Substitutions in a nanobody against an RNA 2-O ribose methyltransferase substrate binding domain-containing protein

Target sequence: MENTQKIEGRNAVMEALKSGTTIDRLYIQDGCRDEAVRRILQKAKQAGCVYDFVPKERLNQMSETGRHQGVIALAAAYAYATVEEILENARAKGEDPFLFLLDGIEDPHNLGAIIRTANQAGAHGVIIPKRRAVGLTAAAAKASAGALMYTPVARVPNLVSVMKELKEQGLWFACAVMDGELMYRQNLTGPLGLVIGSEGSGVSRLVRETCDFTVSIPMMGDIDSLNASVAAGVLAYEAVRQRRYSE

Starting nanobody, numbered sequentially rather than by an antibody scheme: QVQLQESGGGLVQPGGSLRLSCAASGLTISLYLMGWFRQAPGKEREFVAMIYPGDRITDYADSVKGRFTISRDNGKNTVYLQMDSLKPEDTAVYYCAADRRPTRRYENPDVYDSWGQGTQVTVSS

All structures and binding effects described here were computed rather than measured and, however plausible, remain predictions.

1. The candidate L31T+R100K+P102L was predicted to bind more tightly than the starting design and became the running best. In CDR3, Pro102 had rested against target Asn187, whereas Leu102 made a backbone hydrogen bond to target Trp172, perhaps using the amide hydrogen that proline lacks. Binder Met50 gained packing on Trp172, and binder Tyr52 gained packing and a hydrogen bond with Asn187. Binder residue 31 lost its backbone bond to Asn187, Lys100 made no stable contact, and Thr103 let go of target Gly170, Trp172 and Pro191. No single substitution could be credited.

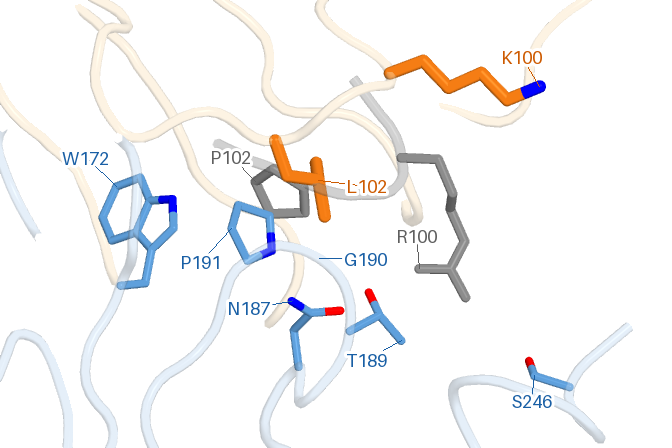
P102L and R100K near target Trp172, Asn187 and Pro191, with old side chains gray, new ones orange and target residues blue. Each close-up shows one of several predicted models, with close polar atoms joined by dashes; the discussion ignores those that don't recur across predictions.

2. With D55M, predicted affinity rose, and this candidate became the running best. In CDR2, Asp55 had made no lasting contact. Met55 packed against target Glu181 and Arg185 and formed a backbone hydrogen bond to target Gln186, although binder Ile57 left target Trp172. Flexible, neutral methionine probably lay along the carbon portions of these charged side chains without being repelled by Glu181, as an aspartate might be.

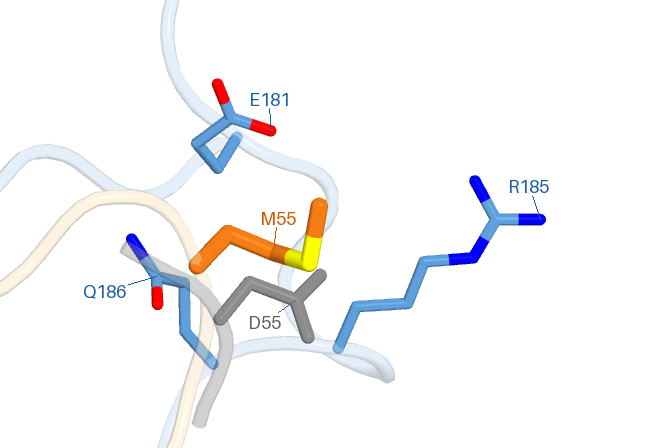
D55M with target Glu181, Arg185 and Gln186.

3. G54S+R56G+R101V was predicted to bind far more weakly than the running best and was discarded. No reliable binding geometry emerged. Binder Gly54 and Arg101 had only grazed the target, but Arg56 had formed a salt bridge with target Glu181, which glycine could not replace. That was one possible cause among three simultaneous changes.

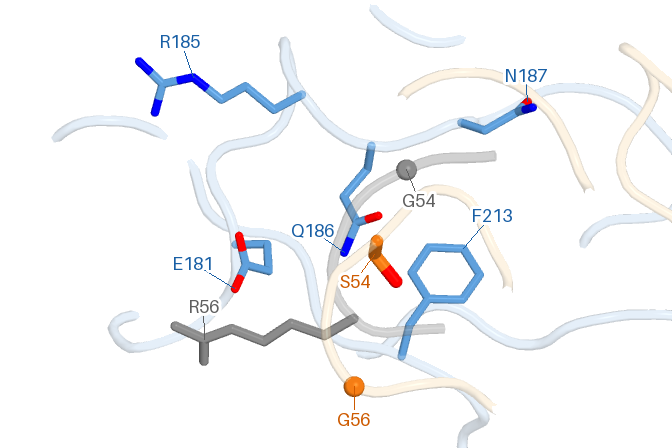
G54S and R56G near target Glu181, Arg185 and Asn187.

4. G54S alone was predicted to impair binding severely and was not kept. Like glycine, Ser54 only brushed target Arg185, Gln186 and Asn187. However, binder Met55 lost its backbone bond to Gln186, and binder Leu33 came off target Trp172. The CDR2 loop may have needed a backbone shape that glycine adopts most easily.

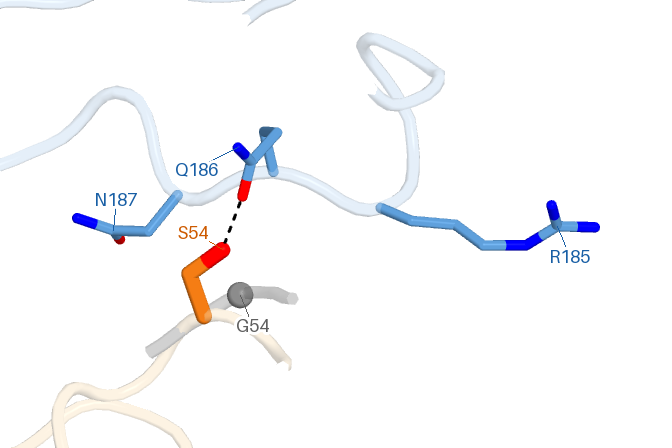
G54S beside target Arg185, Gln186 and Asn187.

5. For L33G+Y52H+R101I, predicted affinity was much lower, so the running best stood. Binder Tyr52 had packed on target Trp172, Asn187 and Phe213 and hydrogen-bonded to Asn187, but the smaller histidine kept only Trp172. Gly33 gave up leucine's contact with that tryptophan, and Ile101 stayed peripheral. Binder Met55 traded target Glu181 and Gln186 for Asn187 and Phe213, while binder Ile57 regained Trp172. These new contacts apparently did not compensate.

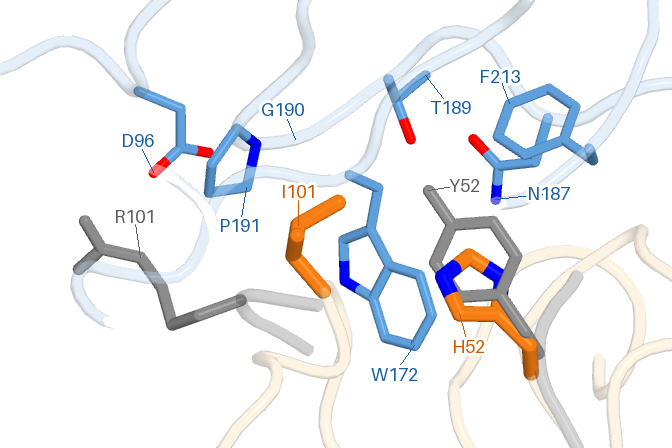
Y52H and R101I with target Asp96, Trp172, Asn187 and Phe213.

6. G54D+R56Y+L102V was predicted to be highly damaging and was set aside. The complex could not be modelled with confidence. The candidate replaced the binder's sensitive Gly54 and removed the positive charge that had paired with target Glu181. Valine could in principle have kept the backbone bond from binder position 102 to target Trp172, so the CDR2 changes were the likelier suspects.

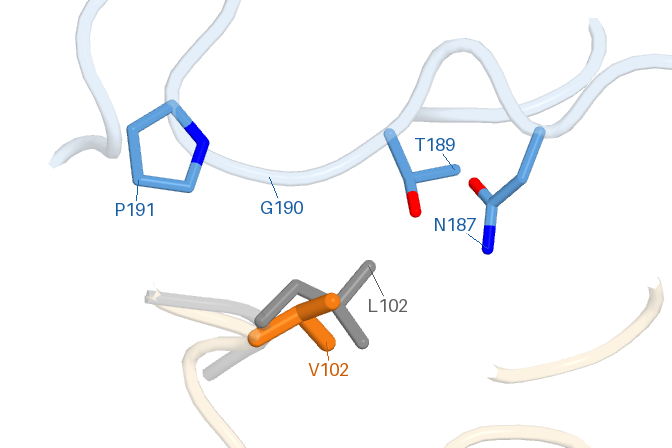
L102V near target Asn187, Thr189, Gly190 and Pro191.

7. With R101Y+L102N+R104M, predicted affinity fell sharply, leaving the running best unchanged. The binder's placement became uncertain. Its Arg104 had packed against target Lys167, Gly170, Leu171, Trp172 and Asp212, with a backbone hydrogen bond to Gly170 and a salt bridge to Asp212. Methionine offered length without charge, which may have been insufficient, though the other two CDR3 substitutions could also have contributed.

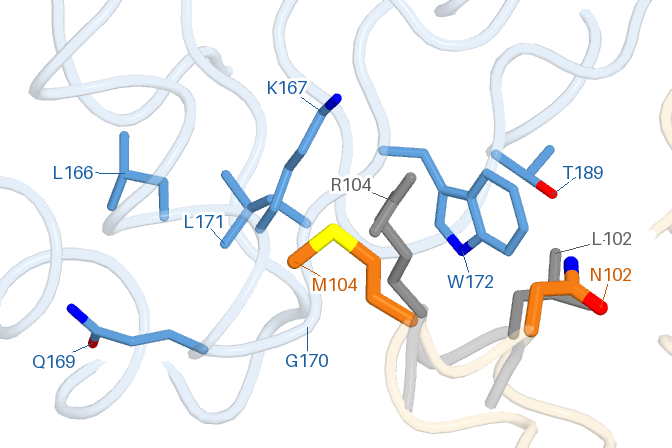
R104M and L102N, overlaid on the earlier design's pose, near target Lys167, Gly170 and Trp172.

8. The candidate S30N was predicted to bind much more weakly and was dropped. Neither serine nor asparagine at this CDR1 position touched the target consistently. Yet binder Leu33 lost target Trp172, and binder Tyr52 lost both its hydrogen bond to target Asn187 and its packing on target Phe213. No direct contact explained this, so an effect on loop shape was possible.

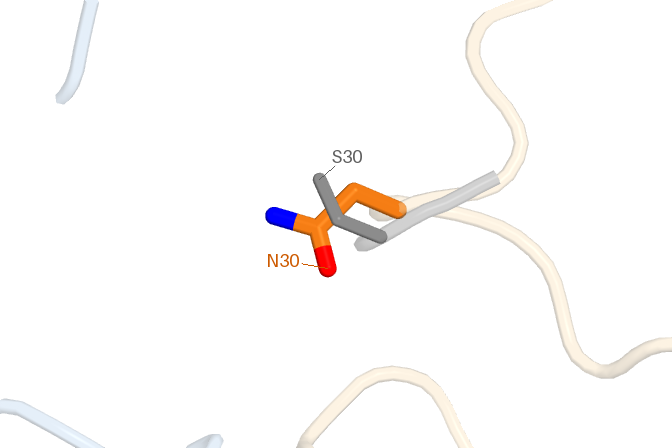
S30N, with no target residue close enough to draw.

9. M50I+Y52K+R101Y was predicted to impair binding greatly and was not carried forward. It yielded no dependable model of the complex. Binder Met50 and Tyr52 had both lain against target Trp172. A charged, flexible lysine was probably a poor stand-in for an aromatic ring there, but its effect could not be separated from the others.

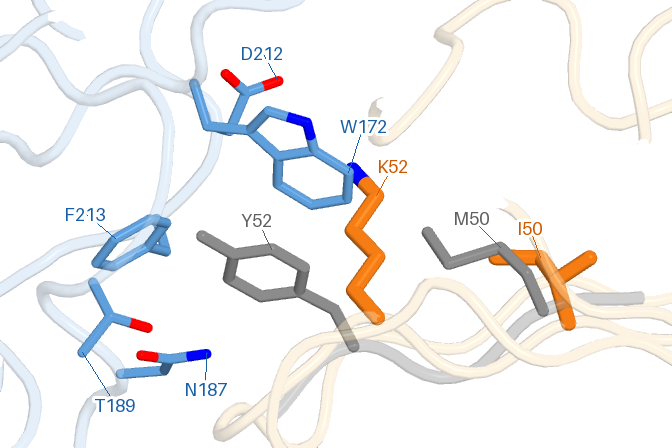
Y52K and M50I with target Trp172, Asn187 and Phe213.

10. For M50I alone, predicted affinity was far lower, and the running best remained. Ile50 failed to hold methionine's contact with target Trp172. Binder Arg104 also lost its backbone bond to target Gly170 and its packing on target Asp212. Hydrophobicity was apparently not enough, since the shorter, branched isoleucine seemed unable to reach the tryptophan.

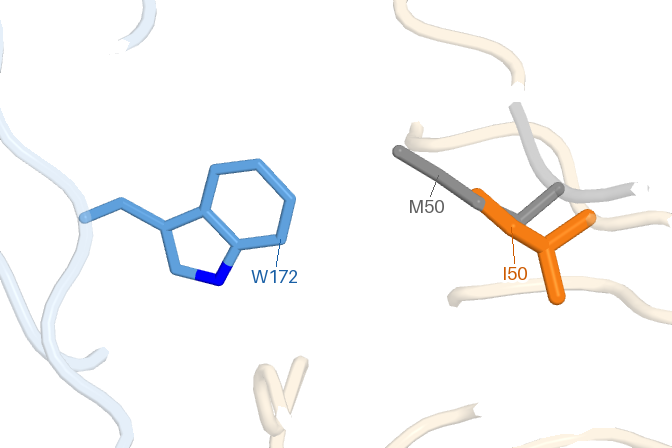
M50I and target Trp172.

11. With R56I+I57L+R104E, predicted affinity dropped steeply, and the candidate was abandoned. No convincing bound arrangement was found. The binder gave up the arginines that had paired with target Glu181 and Asp212, and altered Ile57, which had packed on target Phe213. Glu104 might have suited target Lys167, whose positive charge lay close to Arg104, but it risked repelling Asp212.

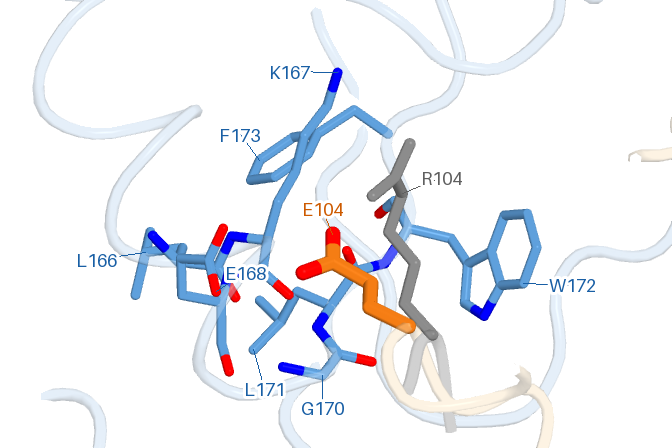
R104E, overlaid on the earlier design's pose, near target Lys167, Glu168 and Trp172.

12. D99N was predicted to bind more weakly and did not replace the running best. Neither residue at this CDR3 position made steady target contact. Binder Pro53 gained a backbone bond to target Asn187, and binder Met55 gained packing on target Gln186 and Asn187. As with S30N, however, binder Leu33 left target Trp172, and binder Tyr52 lost its Asn187 hydrogen bond and its contact with target Phe213. The aspartate may have supported the loops from within.

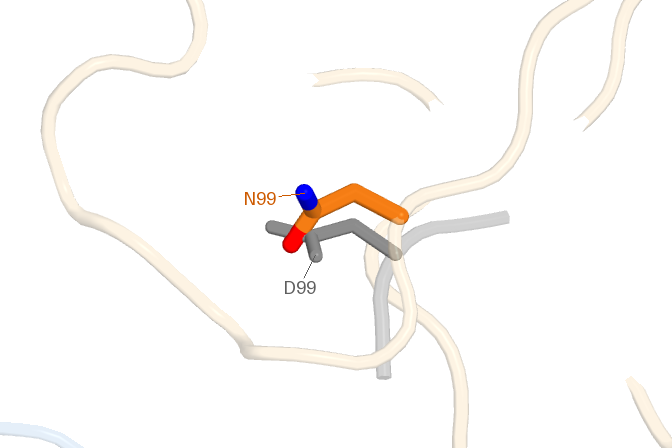
D99N, with no target residue within drawing range.

13. Y52N+R101M+L102I was predicted to be very damaging and was rejected. Binder Ile102 preserved the backbone bond to target Trp172, and Met101 made no stable contact. Asn52 only skimmed Trp172, losing tyrosine's broad footprint. Binder Gly54 gained a backbone bond to target Asn187, and binder Met55 moved from target Glu181 to Trp172 and Phe213, while binder Met50 and Pro53 lost their packing. CDR2 appeared to have shifted in the absence of the aromatic ring.

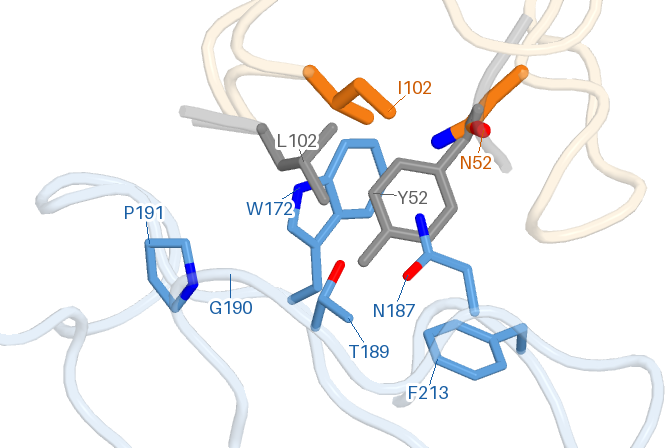
L102I and Y52N near target Trp172, Asn187 and Phe213.

14. For Y52L+D99N+R105P, predicted affinity fell a long way, so the running best was retained. The model gave no trustworthy placement. Leucine lacked the ring and hydroxyl of binder Tyr52, and D99N had already been unfavorable alone. Binder Arg105 had only grazed target Glu168 and Gly170, but proline could have constrained the backbone beside Arg104.

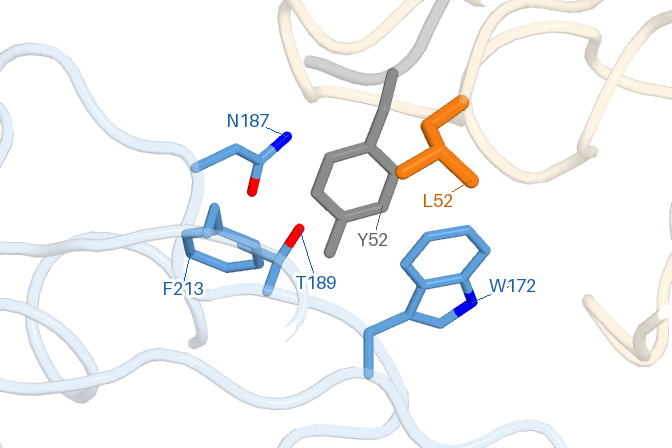
Y52L with target Trp172, Asn187, Thr189 and Phe213.

15. Y52L+R104V+R105L was predicted to bind far more weakly and was passed over. How it would sit on the target was unresolved. It removed both of the binder's most widely connected side chains, Tyr52 and Arg104. Short, nonpolar valine could not form a salt bridge with target Asp212, although the individual costs remained unknown.

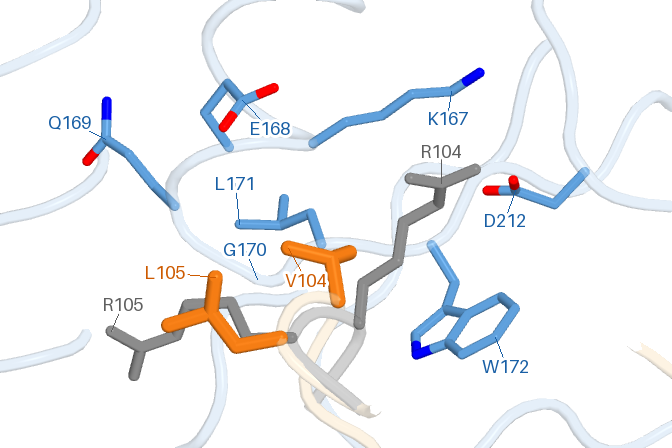
R104V and R105L, overlaid on the earlier design's pose, near target Lys167, Glu168 and Asp212.

16. With I57T+R101K+R104Q, predicted affinity was greatly reduced, and the running best held. No credible complex resulted. Binder Lys101 conserved the charge of a peripheral residue, but Thr57 offered less nonpolar surface to target Phe213, and Gln104 had no charge to pair with target Asp212. Either loss could have mattered.

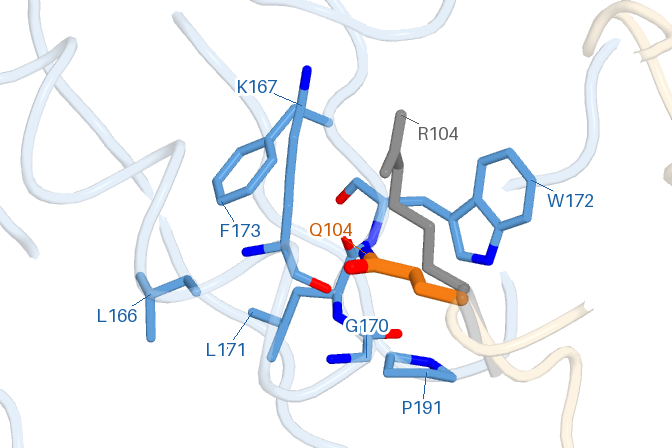
R104Q, overlaid on the earlier design's pose, near target Lys167, Gly170 and Trp172.

The best design overall was candidate 2, carrying L31T+D55M+R100K+P102L. It was predicted to bind far more tightly than the starting nanobody, with a confidently modelled interface.

Final sequence: QVQLQESGGGLVQPGGSLRLSCAASGLTISTYLMGWFRQAPGKEREFVAMIYPGMRITDYADSVKGRFTISRDNGKNTVYLQMDSLKPEDTAVYYCAADKRLTRRYENPDVYDSWGQGTQVTVSS

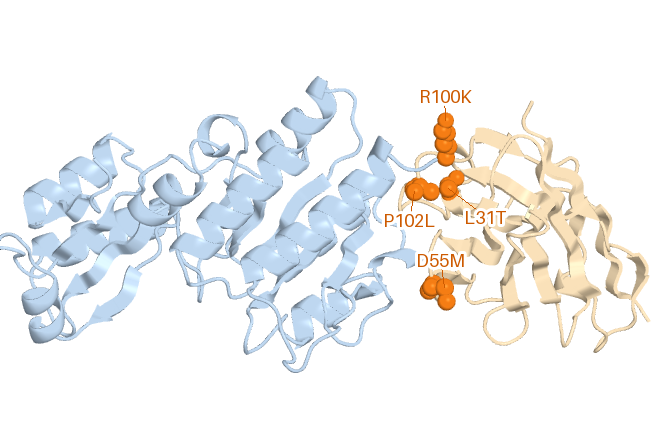
The whole final complex, with the target pale blue, the binder pale orange and side chains that differ from the start as orange spheres.

The predictions favored a binder that surrounded target Trp172 with hydrophobic and aromatic side chains: Leu33, Met50, Tyr52 and Tyr106. Binder Leu102 added a backbone hydrogen bond there, Tyr52 also engaged target Asn187 and Phe213, and Pro53 and Ile57 packed on those two residues respectively. A flexible, neutral methionine at binder position 55 suited target Glu181 and Arg185, while arginines at 56 and 104 paired with target Glu181 and Asp212. Every candidate that replaced Tyr52, Arg56 or Arg104 had much lower predicted affinity, though each carried other substitutions too. Single substitutions gave the clearest guidance on what to avoid in the binder: branched isoleucine at 50, serine in place of Gly54, and asparagine in place of Ser30 or Asp99, two residues that mattered in the models despite making no steady contact with the target.